An antibody Fv against a helix-turn-helix domain protein

This site asks a binder to cover greasy helical side chains while accommodating the lysines and glutamates that lie among them. It belongs to a helix-turn-helix domain protein from Eubacteriales. The structures here are predicted, and the binding outcomes are computed from them, not measured.

Target: MNELFMGLAWNKKLEILRTIKGWSQIEAAEQCQTNQKAYWNWEKGKVCPRRDSQKVIAAAFGVDIKEIFGNEYKSA

Starting Fv: VH: QVQLQESGPGLVKPSQTLSLTCSFSGFSLSTFGNIVGWIRQPSGKGLEWLAHIFYDGGEFYNPSLKSRLTISKDTSKNQVSLKITSVTAADTAVYFCAHFYIAIIGYGYWGQGTLVTVSS VL: DIQMTQSTSSLSASVGDRVTITCRASQSVDDFLNWYQQKPGKAVKLLIYYASNLFSGVPSRFSGSGSGTDYTLTISSLQQEDFATYFCQQAYFSPSTFGQGTKLEIK

The predicted pose of the binder on its target:
Amino acid sequence: MNELFMGLAWNKKLEILRTIKGWSQIEAAEQCQTNQKAYWNWEKGKVCPRRDSQKVIAAAFGVDIKEIFGNEYKSA
Amino acid sequence: QVQLQESGPGLVKPSQTLSLTCSFSGFSLSTFGNIVGWIRQPSGKGLEWLAHIFYDGGEFYNPSLKSRLTISKDTSKNQVSLKITSVTAADTAVYFCAHFYIAIIGYGYWGQGTLVTVSS
Amino acid sequence: DIQMTQSTSSLSASVGDRVTITCRASQSVDDFLNWYQQKPGKAVKLLIYYASNLFSGVPSRFSGSGSGTDYTLTISSLQQEDFATYFCQQAYFSPSTFGQGTKLEIK
Repeated sequence: MNELFMGLAWNKKLEILRTIKGWSQIEAAEQCQTNQKAYWNWEKGKVCPRRDSQKVIAAAFGVDIKEIFGNEYKSA
Repeated sequence: QVQLQESGPGLVKPSQTLSLTCSFSGFSLSTFGNIVGWIRQPSGKGLEWLAHIFYDGGEFYNPSLKSRLTISKDTSKNQVSLKITSVTAADTAVYFCAHFYIAIIGYGYWGQGTLVTVSS
Repeated sequence: DIQMTQSTSSLSASVGDRVTITCRASQSVDDFLNWYQQKPGKAVKLLIYYASNLFSGVPSRFSGSGSGTDYTLTISSLQQEDFATYFCQQAYFSPSTFGQGTKLEIK
């Protein structure tokens, strides 16, 4: 079975996880403790979440940070 | 070798609670990316998604049926259960459980289905 | 809910034919679209996931294409074992919804 998810960009992984959960972007923003505009910017790949936000995102989706951000996260 | 099998009562009277069990092998529902879903198909009709239960314990329901559905899991037994309360003839269908895997964004493996008839 | 419409409910074709089955979503589903095969007495099988990806073990004569609202399943050379009903499914909006199916009859 191919591991399509693991080869995707982090922002596409967010979209997939959100849609599988059945969340709107507003609902996903609430789960990630942010506002809709900030979440939208993440999902579009316009702004990469900082490490603190990455931790909250991973917790909201029930995954390790590496599952979404892998070796690509570069937080302060 | 992912395999799933449904078990159910076959016949249920109106107003009773329908209980279904999905027994599976080849994956763990505690491992990231694994989701079990329930889908039903009334005779000669299309497929209708009912519920998901996630690797992290998240439960998600079709809004049109949400008040009547309860999904749960027993990860140590590799089982998922679905209950539907207050059944009517509209609930007569073949009920499937299926493995939804995040990596393919789809139901990769399905059970054979179990027919449930609601008859007065 | 997102309506998934398969315009043809039943289709007749001969072995060796190229067959296309279409699926239209009431809104863009952004390639979150899967194709399944259902045969009498057998478990449902995934054929195509995420619009165009062939699932493991599925013969290469099956392919998926399309985007946005319009998607197509193609069987390049129909075989006797391809007699079945084919469903599309969108996985972008909750609740996930299925097309009503296209029954493929071999003649």

Numbering is sequential along each chain. Binder residues carry VH or VL, and all others are the target's. At the start, CDR-H3 lies against L4, F5, I16 and I20, CDR-H2 meets K21, and VL reaches K12, E15 and T19. Each swap is made on the best design so far, the working design, and compared with it.

1. Under VL Y50Q, predicted affinity goes down. This CDR-L2 tyrosine rests on L4 and hydrogen-bonds to K12. Glutamine could still offer a hydrogen bond, so the missing ring may be the trouble, but the variant has no reliable pose to inspect. The tyrosine stays.

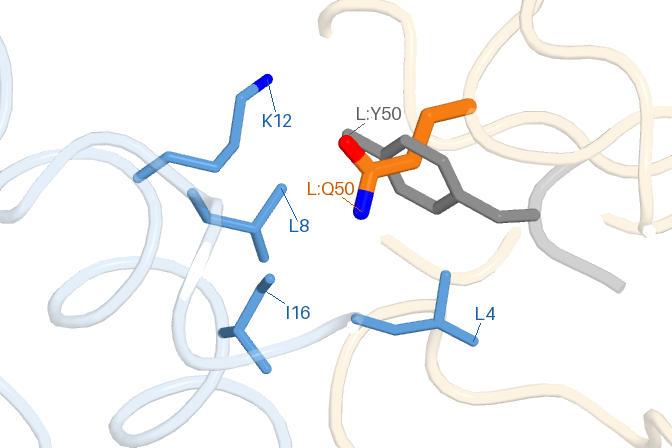
VL Y50Q near L4 and K12, with the old side chain gray, the new one orange and target residues blue. Only one of the repeated predictions is pictured each time, with dashes for its possible hydrogen bonds; the text follows the consensus of the predictions, so the two can differ.

2. After VH I102Y, the Fv is expected to bind more loosely. The CDR-H3 isoleucine sits against F5 and I20, on the hydrophobic face of the helices. A longer ring with a polar tip probably fits poorly there, although the model cannot place this complex with confidence. The swap is dropped.

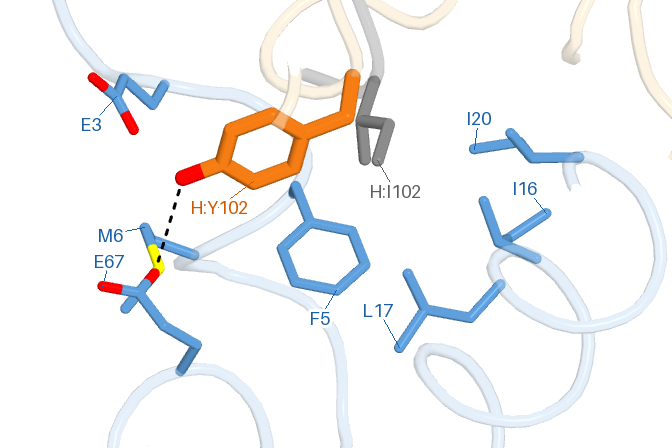
VH I102Y with target F5, I20 and E67.

3. The computed call for VH D56W is a large loss. The aspartate, in CDR-H2, forms a salt bridge with K21. Tryptophan removes the charge and adds considerable bulk, and without a trustworthy pose we cannot separate those effects. The aspartate remains.

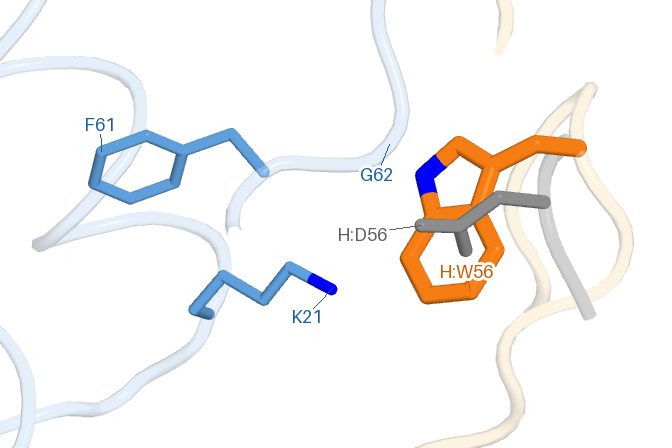
VH D56W with target K21, F61 and G62.

4. Once VL Y92Q is in place, the modelled Fv binds more loosely. The CDR-L3 tyrosine hydrogen-bonds to E15 while lying against both E15 and T19. Where glutamine would sit is uncertain, but it presumably cannot cover the same surface. The working design is unchanged.

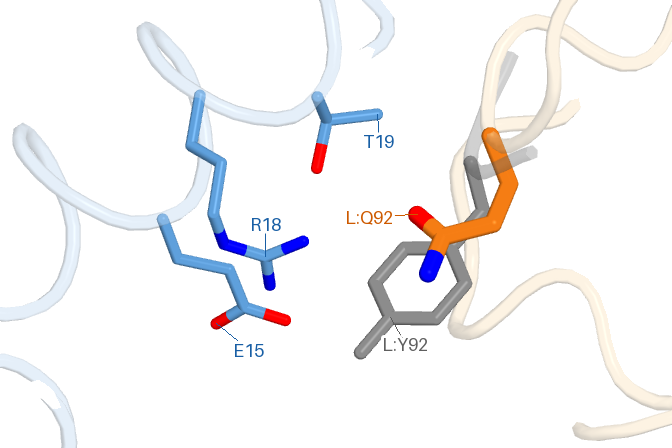
VL Y92Q with target E15, R18 and T19.

5. If you make VH I102A, predicted binding falls steeply. No dependable pose emerges, but a lone methyl group would likely leave a gap where isoleucine meets F5 and I20. Taken with the tyrosine result, this suggests a space with a preferred size and shape. Isoleucine stays.

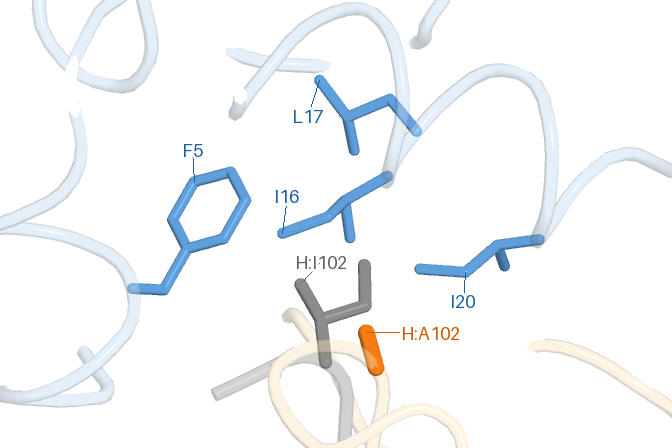
VH I102A with target F5, I16, L17 and I20.

6. VH F60V makes predicted binding much stronger. Phenylalanine and valine both lean on K21 from CDR-H2, so the contacts alone do not explain the gain. Perhaps the smaller side chain lets the loop settle more comfortably around the lysine. This becomes the working design.

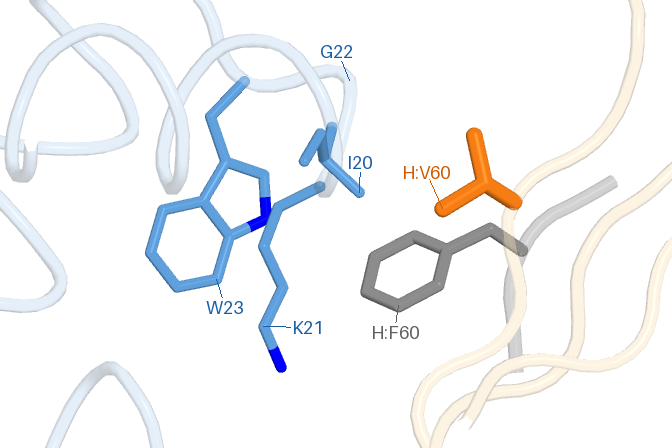
VH F60V with target I20, K21 and G22.

7. Under VL F32W, computed affinity drops. In the working design this CDR-L1 phenylalanine touches K12 and I16. Tryptophan keeps I16 but trades K12 for L4 and L8. Reaching those leucines apparently does not repay the cost of fitting a larger ring, and phenylalanine is retained.

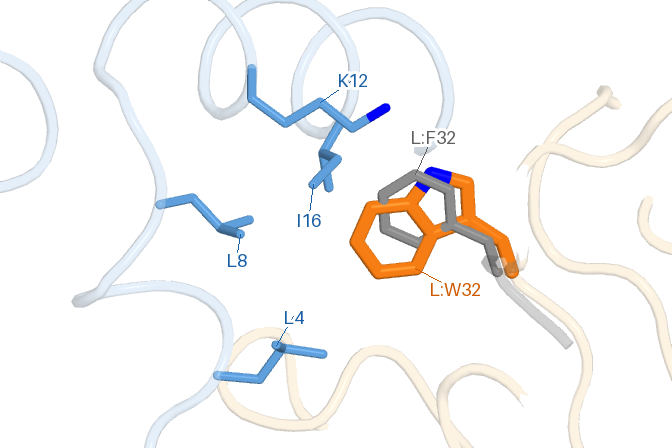
VL F32W with target L4, L8, K12 and I16.

8. After VH I102Y, now alongside VH V60, the Fv is predicted to bind far more loosely. Tyrosine preserves the isoleucine's contact with F5 and adds a hydrogen bond to E67. Elsewhere, VH I104 picks up N2, while VH Y55 comes off V63. The ring seems to disturb its surroundings by more than a new hydrogen bond is worth, so the swap is discarded.

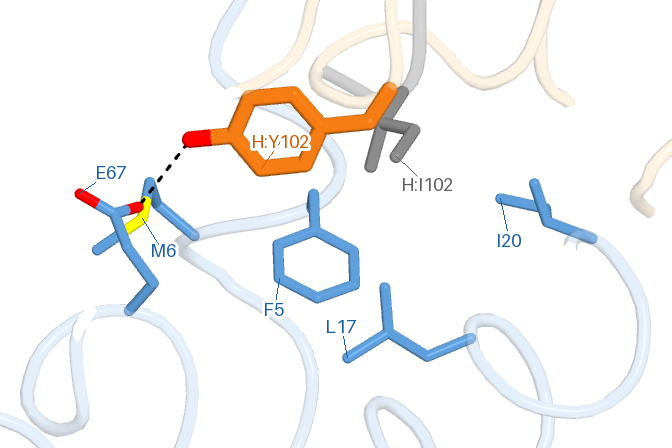
VH I102Y with target F5, L17, I20 and E67.

9. The modelled verdict on VH I35K is a large loss. This CDR-H1 isoleucine only grazes I20, and the variant cannot be positioned reliably. So light a contact hardly explains the result; more plausibly, lysine brings a charge into hydrophobic surroundings or upsets the Fv's own packing. Isoleucine is kept.

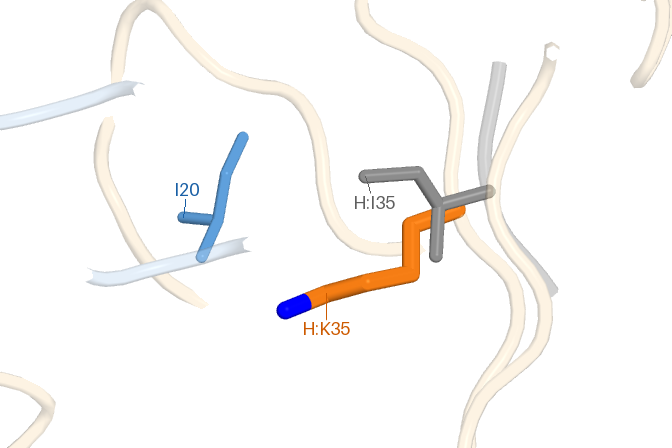
VH I35K with target I20.

10. Once VH F54D is in place, the Fv is expected to bind more tightly. The CDR-H2 phenylalanine lies across I20 and K21, whereas aspartate forms a salt bridge with K21, joining VH D56. VH I35 now settles against I20 and VH F32 against F5 and L17, though VL F32 loses K12 and VL Y49 loses L4. Better charge pairing is a likely source of the gain, and the swap is carried forward.

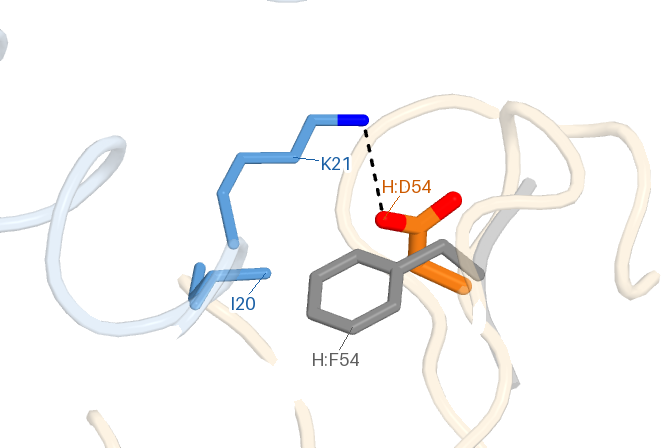
VH F54D with target I20 and K21.

11. If you make VL Y92K, predicted binding stays about where it is. Here the tyrosine hydrogen-bonds to E15 and R18 and covers E15 and T19. Lysine instead makes a salt bridge with E15 and a backbone hydrogen bond to T19. VL F32 regains K12 and VL Y49 regains L4, but VL D30 and VL Y50 lose their polar links to K12, and VL F32 leaves T19. The exchanges appear to cancel, and tyrosine stays.

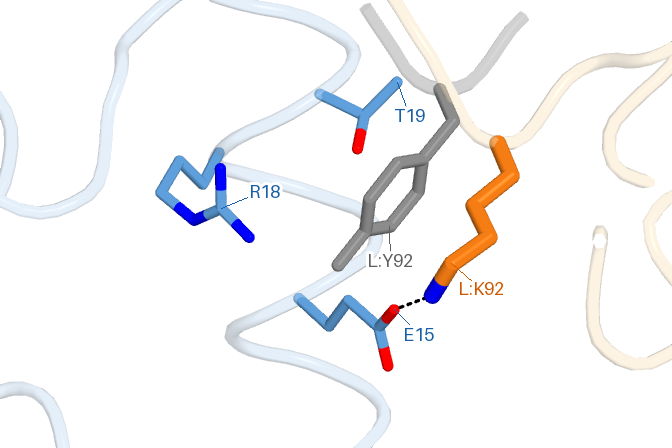
VL Y92K with target E15, R18 and T19.

12. VH D54K makes modelled binding weaker. Lysine can lie against I20, but it replaces a salt bridge with a positive charge close to K21. The VH D56 salt bridge, the VH Y55 hydrogen bond and the VH F32 contact with E67 also go. New contacts from VH A103 to L4 and F5, and from VL D30 to K44, evidently fall short of compensating. Repulsion is the natural reading, and aspartate remains.

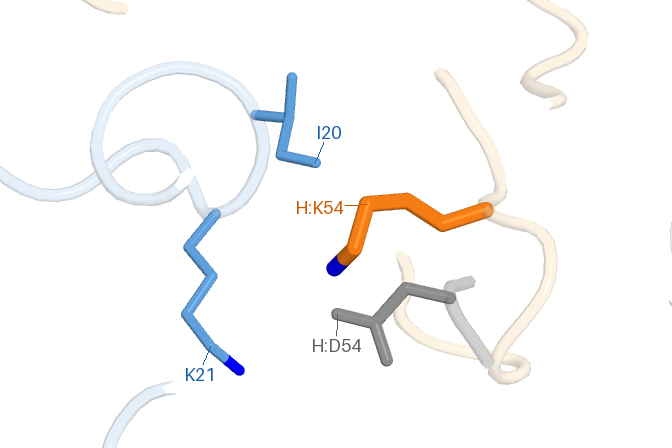
VH D54K with target I20 and K21.

13. Under VH Y55F, predicted affinity holds roughly steady. Removing this CDR-H2 hydroxyl removes a hydrogen bond to the F61 backbone, while the ring stays on V63. VH A103 gains contact with L4, VH F32 leaves L17, and VL D30 loses its bridge to K12. The hydroxyl looks dispensable, but with no clear gain the working design keeps tyrosine.

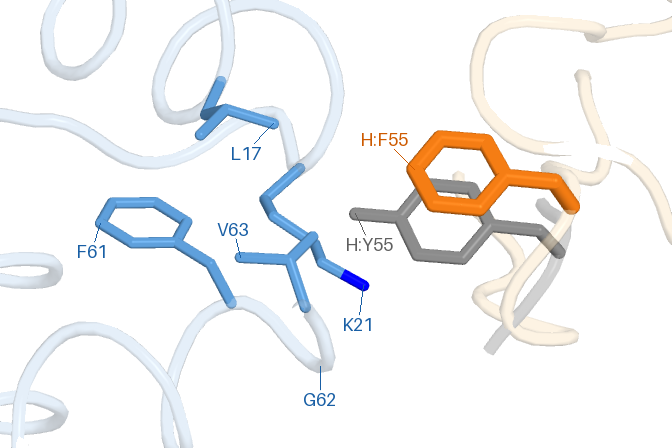
VH Y55F with target F61, G62 and V63.

14. After VH Y55H, the Fv is expected to bind more loosely. Histidine hydrogen-bonds to the backbone of G62 instead of F61 and gives up the contact with V63. Since phenylalanine is tolerated, hydrophobic cover for V63 probably matters more than a bond to this loop's backbone. Tyrosine stays.

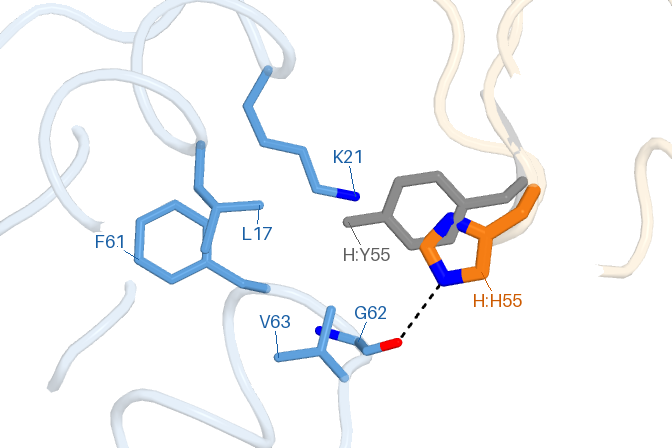
VH Y55H with target F61, G62 and V63.

15. The computed call for VH Y101D is a gain. The CDR-H3 tyrosine touches M1, while aspartate makes no lasting contact with the target. VH Y55 adds G62, VL F32 exchanges E15 for L8 and K12, and VH I102 loses I16 and L17. These shifts offer no clear explanation, and the effect may be indirect, through loop shape or overall charge. The swap enters the working design.

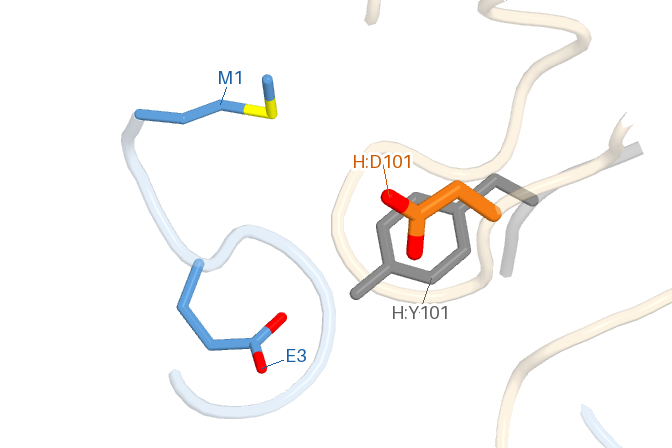
VH Y101D with target M1 and E3.

16. Once VH D56E is in place, the modelled Fv binds much as before. Glutamate preserves the salt bridge with K21 and also reaches G62. Set beside the tryptophan result, this suggests that charge matters more than the acid's exact length. Aspartate is retained.

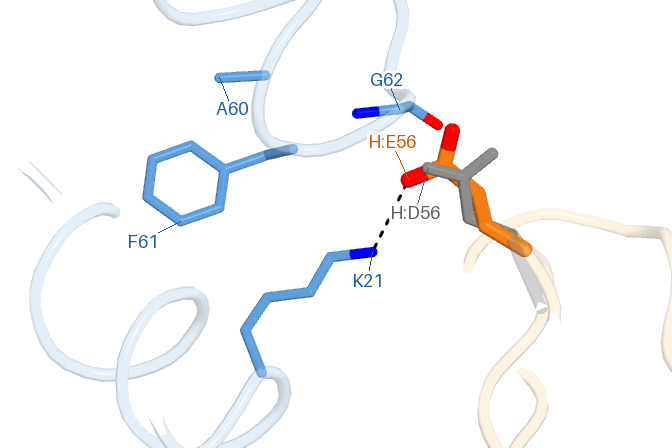
VH D56E with target K21 and G62.

The best design of the series carries VH F54D/F60V/Y101D and is predicted to bind far better than the start.

Final Fv: VH: QVQLQESGPGLVKPSQTLSLTCSFSGFSLSTFGNIVGWIRQPSGKGLEWLAHIDYDGGEVYNPSLKSRLTISKDTSKNQVSLKITSVTAADTAVYFCAHFDIAIIGYGYWGQGTLVTVSS VL: DIQMTQSTSSLSASVGDRVTITCRASQSVDDFLNWYQQKPGKAVKLLIYYASNLFSGVPSRFSGSGSGTDYTLTISSLQQEDFATYFCQQAYFSPSTFGQGTKLEIK

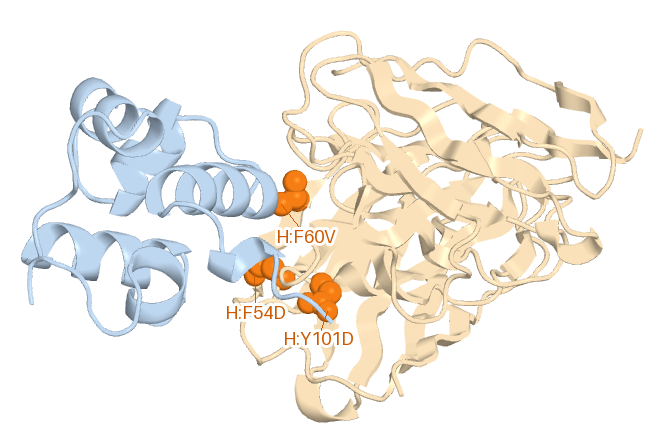
The whole final complex, with the target pale blue, the binder pale orange and side chains that differ from the start as orange spheres.

For this target, the predictions favor a closely fitted hydrophobic centre with acids beside K21. VH I102 covers F5 and I20, supported by VH F32, VH I35, VH F100 and VH I105, while VH A103 pairs backbone to backbone with L4. Around K21, the models prefer negative charge at VH 54 and VH 56 and a compact valine at VH 60. V63 is best served by tyrosine or phenylalanine at VH 55. Aspartate is favored over tyrosine at VH 101, despite having no steady partner.

On the light chain, the predictions favor phenylalanine at VL 32 against I16, tyrosine at VL 50 against L4, and tyrosine or lysine at VL 92 to engage E15. They argue against alanine or tyrosine at VH 102, lysine at VH 35 or VH 54, histidine at VH 55, tryptophan at VH 56 or VL 32, and glutamine at VL 50 or VL 92.